# Substitutions in a minibinder against a Novosphingobium protein

The starting design is a 94-residue minibinder that rests its strands, first helix and terminal loop against a bacterial dipeptidyl-peptidase SH3 domain-containing protein from Novosphingobium. All structures and effects on binding are computed, not measured.

Target sequence: MTVEASPLPIDVPAAQLALLRPADRSDKPHLPVRGDLAHIGLAGRYFVPHYAVPMPHTIKAIAVLRAAGKAEGEELRTLRAGEVFDVLDMSGGWAWGQCEDDMLVGYVELTAIEARP

Starting design: GSSAEAEDTVTVDGITYILRQKAVYDSKTNITTFIVTLSFGGKTYSYTIIKKNGKVVSLDKKSYNKYREAFMKLKEKAPDILEKLPPQPIRFPQ

The binder's strands cover target Ile40, Phe47 and Tyr51, while its helix meets target Pro49, His50 and two aspartates. Its terminal loop hydrogen-bonds to the target backbone at Arg45 and Phe47. Each candidate is compared with the parent sequence, the best design so far.

## Y64H/Y67M/K75E

Keep or toss Y64H/Y67M/K75E?

Result: Toss; predicted binding worsens greatly. No reliable pose emerges. In the parent sequence, both tyrosines hydrogen-bond to the target backbone, and Lys75 forms salt bridges with target Asp36 and Asp89. Glutamate would plausibly repel those acids, though its effect is not isolated.

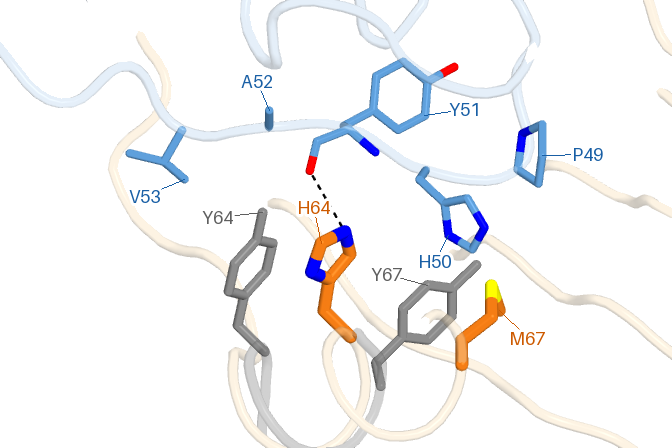
Y64H/Y67M near target Pro49 to Val53, with old side chains gray, new ones orange and target residues blue. These views use one predicted model apiece and draw its polar contacts as dashes; the description keeps to bonds found in a majority of the models.

## K51F/Y64A

How does K51F/Y64A affect the bound state?

Result: It is predicted to be strongly destabilised. The binder's placement becomes uncertain. Phenylalanine cannot reproduce binder Lys51's hydrogen bonds to the target backbone at Gly41 and Ala43, and alanine lacks the ring that lies against target His50 and Val53. Either loss could contribute.

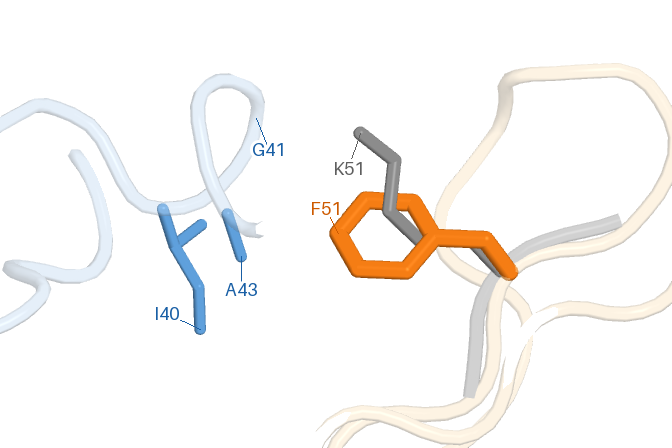
K51F laid onto the parent pose, near target Ile40, Gly41 and Ala43.

## Q21I/Y67L/P89V

Is Q21I/Y67L/P89V a poorer binder than the parent sequence?

Result: Yes, it is predicted to be far poorer. Binder Gln21 and Tyr67 hydrogen-bond to the target backbone at Val48 and Pro49, which hydrocarbon side chains cannot do. Without a dependable pose, blaming this combined loss remains tentative.

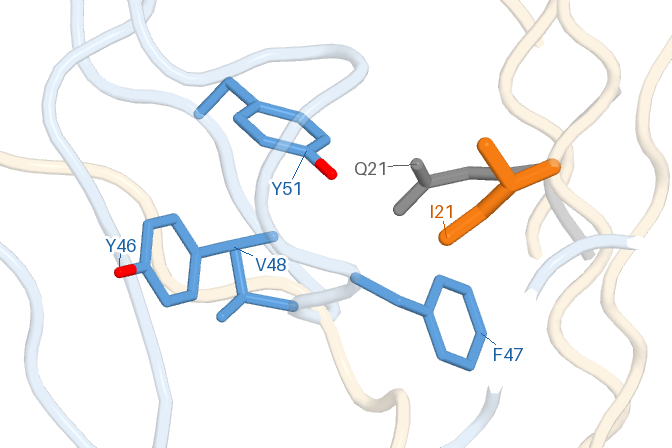
Q21I laid onto the parent pose, near target Phe47, Val48 and Tyr51.

## K75W/Q88L

Is K75W/Q88L a stronger or weaker binder than the parent sequence?

Result: Weaker, as modelled. Binder Trp75 touches target Asp36 but cannot form salt bridges. In a shifted pose, binder Leu88 meets target Leu19 and Arg21 and loses its backbone bond to Phe47. The added packing apparently fails to repay these polar losses.

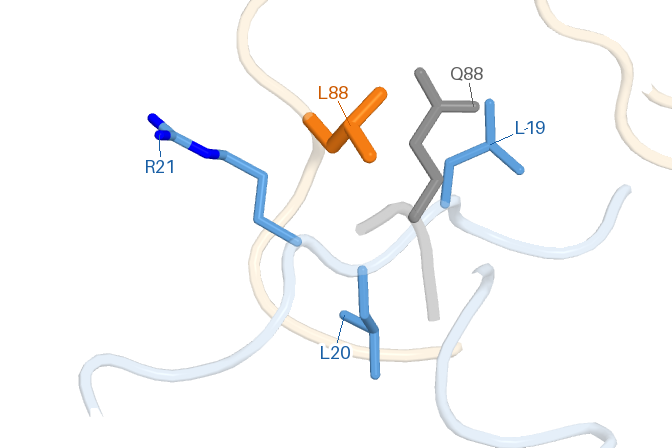
Q88L near target Leu19, Leu20 and Arg21.

## F34V/P89I/I90Y

Would F34V/P89I/I90Y disrupt binding?

Result: No, it greatly enhances predicted binding and becomes the parent sequence. Binder Tyr90 keeps the backbone bond to target Arg45 and adds packing from Gly44 through Phe47. Binder Ile89 rests on target Tyr46, which proline only grazes, while binder Val34 retains target Ala43 but loses Gly44. Fuller loop packing may explain the gain, although the pose also moves and no substitution is tested alone.

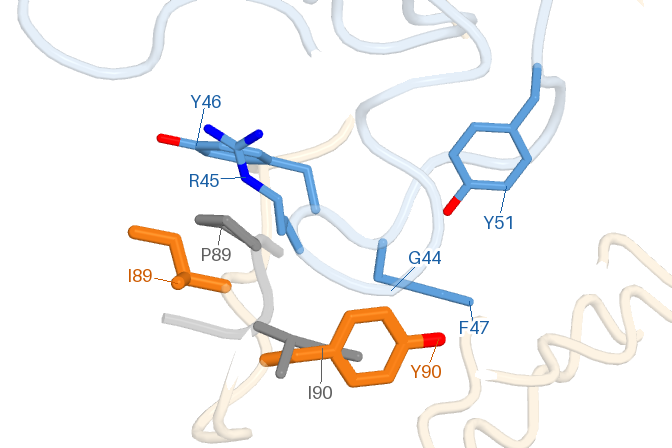
P89I/I90Y near target Gly44 to Phe47.

## L19F/R68H

Should L19F/R68H be avoided?

Result: No, it boosts predicted binding and is carried forward into the parent sequence. Binder Phe19 keeps the contact with target Pro49, and binder His68 hydrogen-bonds to target His50 where arginine only packs. As the pose adjusts, binder Tyr47 gains hydrogen bonds to target His50 and the Tyr51 backbone. This polar network and the aromatic ring against proline may both help.

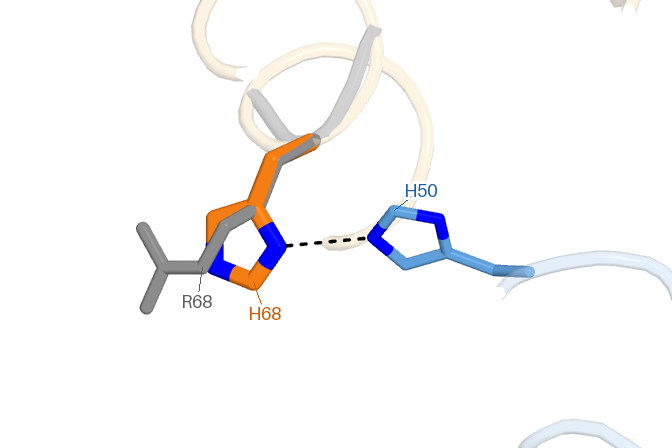
R68H beside target His50.

## E5K/D8V/Y67G

Keep or toss E5K/D8V/Y67G?

Result: Toss; computed binding worsens sharply. No trustworthy pose results. Lysine should relieve repulsion from target Glu4, but binder Asp8's contact with target Phe47 is also altered. Glycine removes binder Tyr67's grip on target Pro49 and His50 and may loosen the helix.

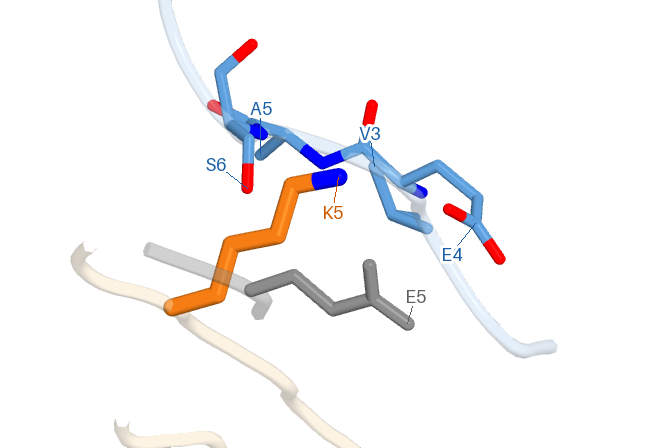
E5K laid onto the parent pose, near target Val3 to Ser6.

## Q21V/K22S/Q88E

What does Q21V/K22S/Q88E do to the bound state?

Result: Its predicted stability is about unaltered, so the parent sequence stays. Binder Val21 loses glutamine's hydrogen bonds but still touches target Phe47. Binder Ser22 brushes that residue, and binder Glu88 keeps its backbone bond to it. New packing there by binder Ala23 may offset the losses.

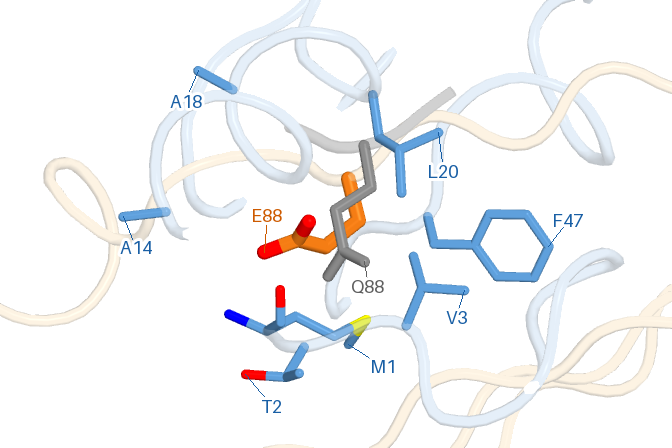
Q88E with target Ala18, Leu20 and Phe47.

## Y67N/R91W

Is Y67N/R91W a poorer binder than the parent sequence?

Result: No, it is predicted to be about equivalent, and is not adopted. Binder Asn67 loses the hydrogen bond to target Pro49, and binder Trp91 finds no lasting partner. Tyrosine at binder position 67 therefore seems replaceable here.

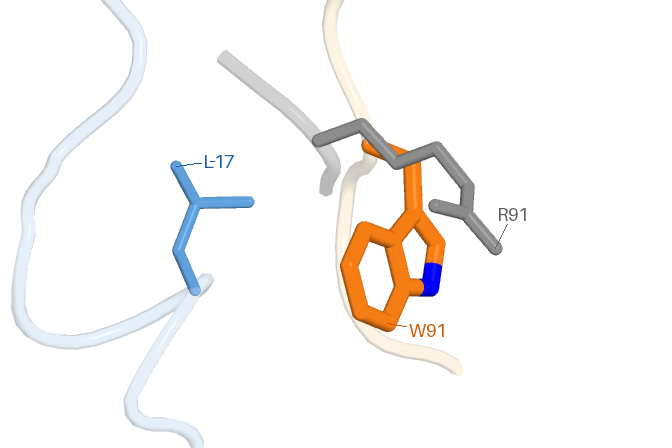
R91W near target Leu17.

## P86I/Y90V

Does P86I/Y90V bind more strongly or more weakly than the parent sequence?

Result: Neither; it is modelled as about on par and is set aside. Binder Ile86 gains contact with target Pro22. Binder Val90 trades target Gly44 and Tyr46 for Leu20 while keeping the Arg45 backbone bond, suggesting that the loop has alternative ways to pack.

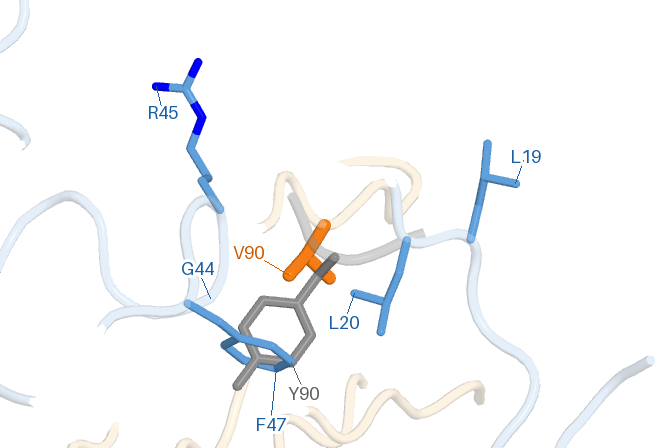
Y90V near target Leu20, Arg45 and Phe47.

## A6L/L85K

Would A6L/L85K disrupt binding?

Result: No, predicted binding looks undisturbed, and the parent sequence stands. Binder Leu6 meets target Phe47 just as alanine does, while binder Lys85 has a lighter contact with target Gly35 than leucine. Neither difference appears decisive.

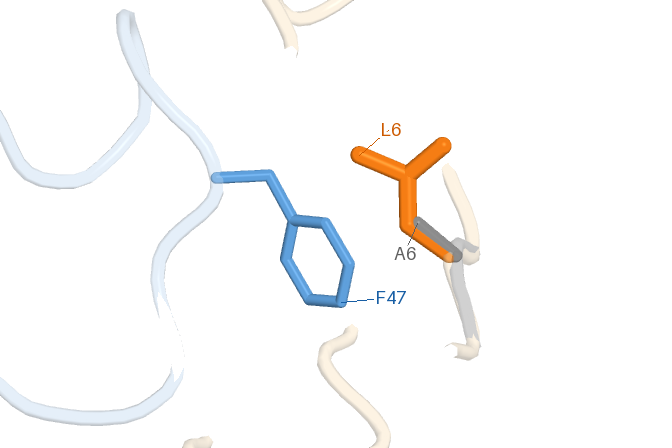
A6L beside target Phe47.

## S3Y/K75V/R91H

Should S3Y/K75V/R91H be avoided?

Result: Yes, predicted binding drops. Binder Val75 loses the salt bridges to target Asp36 and Asp89. Binder positions 3 and 91 make little or no contact before or after, so the missing lysine is the likeliest cause.

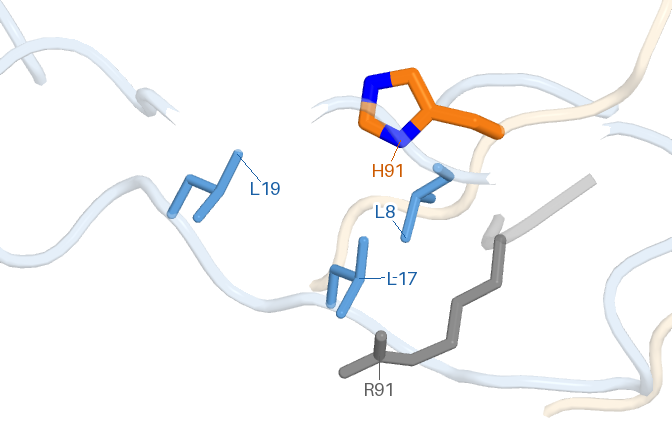
R91H near target Leu8, Leu17 and Leu19.

## V36L/I89E

Keep or toss V36L/I89E?

Result: Either; predicted binding is essentially unaffected, and the parent sequence is retained. Binder Leu36 preserves packing against target Tyr51. Binder Glu89 still meets target Tyr46 and adds hydrogen bonds to the backbone at Arg21 and Asp24. The contacts do not explain why no gain follows.

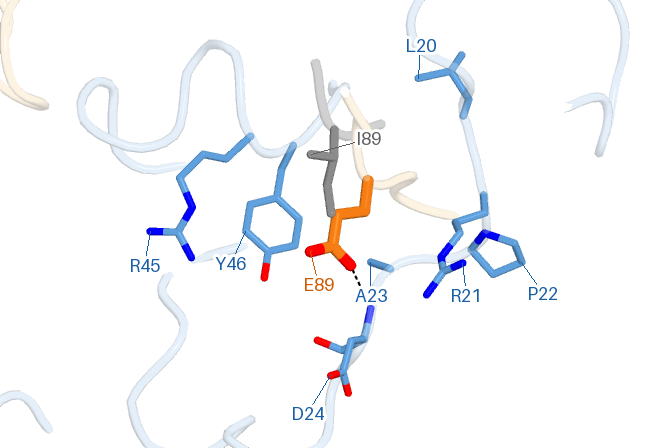
I89E near target Arg21, Asp24 and Tyr46.

## S2R/F19S/R91V

How does S2R/F19S/R91V affect the bound state?

Result: Its computed stability is about the same, so nothing is carried forward. Binder Arg2 has no regular partner, and binder Ser19 still reaches target Pro49. Binder Val91 gains packing and a backbone bond with target Leu19, perhaps balancing lost loop contacts with target Gly35.

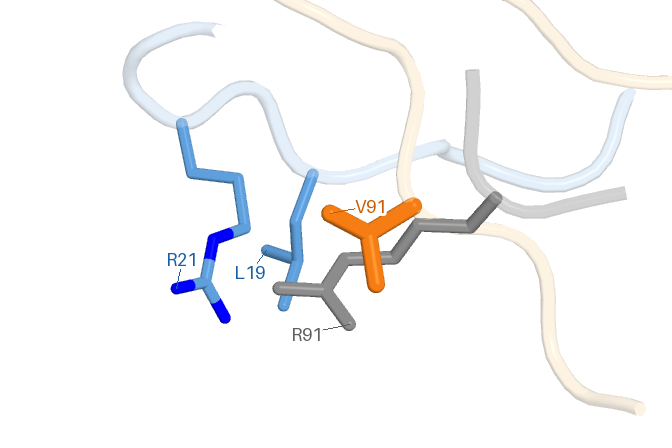
R91V beside target Leu19 and Arg21.

## Y64E/P87L/I89Y

Is Y64E/P87L/I89Y a poorer binder than the parent sequence?

Result: Yes, it is expected to be poorer. Binder Glu64 still touches target His50 but loses Val53 and the bond to the Tyr51 backbone. Binder Leu87 and Tyr89 gain backbone bonds to target Leu20 and Ala18 in a shifted pose. Losing binder Tyr64 may outweigh these additions.

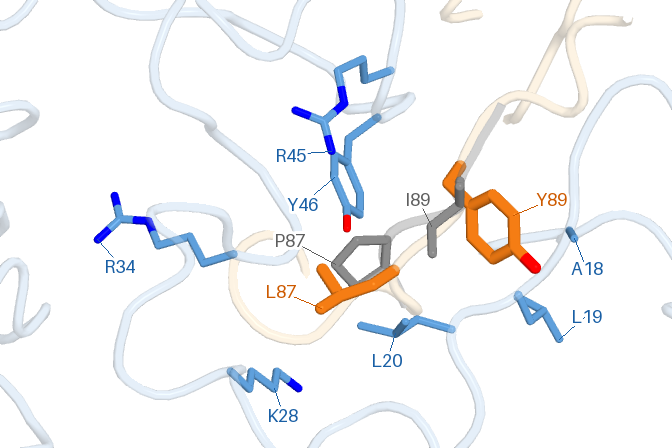
P87L/I89Y near target Ala18, Leu20, Arg34 and Tyr46.

## K51L/Q88F

Is K51L/Q88F a stronger or weaker binder than the parent sequence?

Result: Neither; predictions put it about level, and it is not adopted. Binder Leu51 replaces hydrogen bonds to target Gly41 and Ala43 with packing. Binder Phe88 keeps its backbone bond to target Phe47 and adds Leu20 and Arg21, so nonpolar contact may compensate.

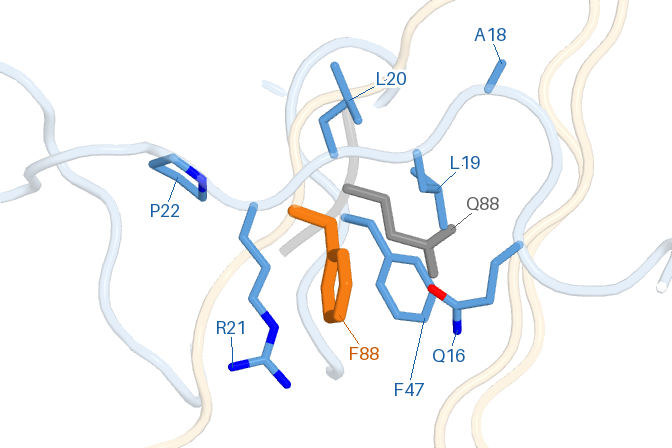
Q88F near target Leu20, Arg21 and Phe47.

## K75Y/Y90L

Would K75Y/Y90L disrupt binding?

Result: Yes, predicted binding weakens. Binder Tyr75 only skims target Arg34 and Asp36, with no salt bridges. Binder Leu90 loses target Tyr46, and binder Tyr47 lets go of target His50. Since valine is tolerated at binder position 90 in another candidate, the lost lysine is the stronger suspect.

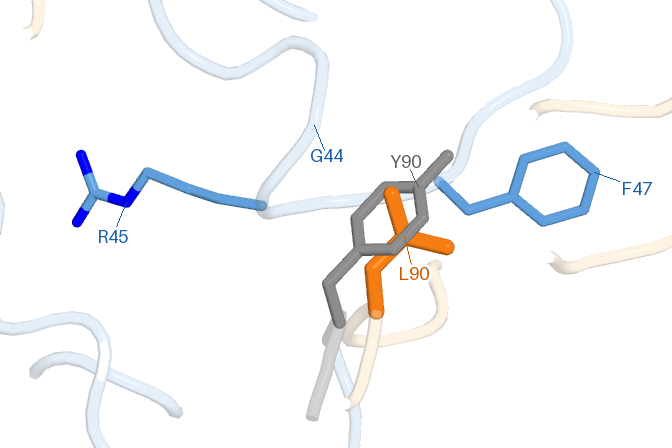
Y90L near target Gly44, Arg45 and Phe47.

## What this target wants from a binder

The best design overall combines F34V/P89I/I90Y with L19F/R68H and is predicted to bind far better than the start.

Final design: GSSAEAEDTVTVDGITYIFRQKAVYDSKTNITTVIVTLSFGGKTYSYTIIKKNGKVVSLDKKSYNKYHEAFMKLKEKAPDILEKLPPQIYRFPQ

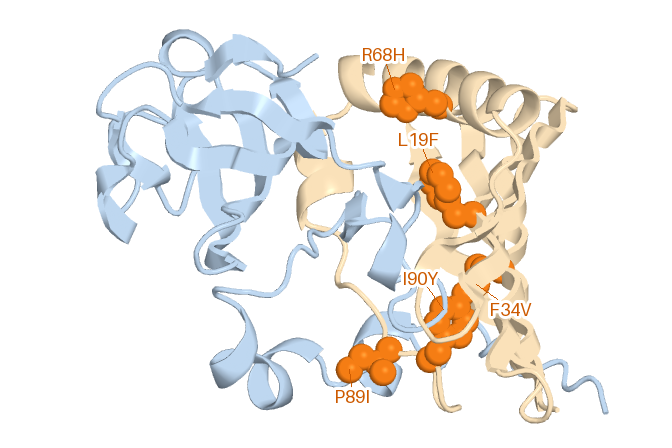
The final complex, with the target pale blue, the binder pale orange and side chains that differ from the start as orange spheres.

The predictions favor a positive side chain at binder position 75, facing target Asp36 and Asp89, and tyrosine at binder position 64, where it both packs and hydrogen-bonds. Every candidate replacing either fares worse, although always alongside other substitutions.

They also favor hydrogen-bonding rings at binder positions 47 and 68 around target His50, and a binder loop at positions 88 to 90 that pairs with the target backbone while packing against Gly44 to Phe47. Hydrophobic side chains suit binder position 90, though tyrosine is not the only option. Nonpolar binder residues 36, 49, 56 and 59 together cover target Ile40 and Tyr51.

Binder positions 19, 21, 51 and 67 each tolerate some change, and extra contacts alone do not ensure a gain. The predictions argue against removing binder Lys75 or Tyr64, or stripping hydrogen-bonding side chains from several central interface positions at once.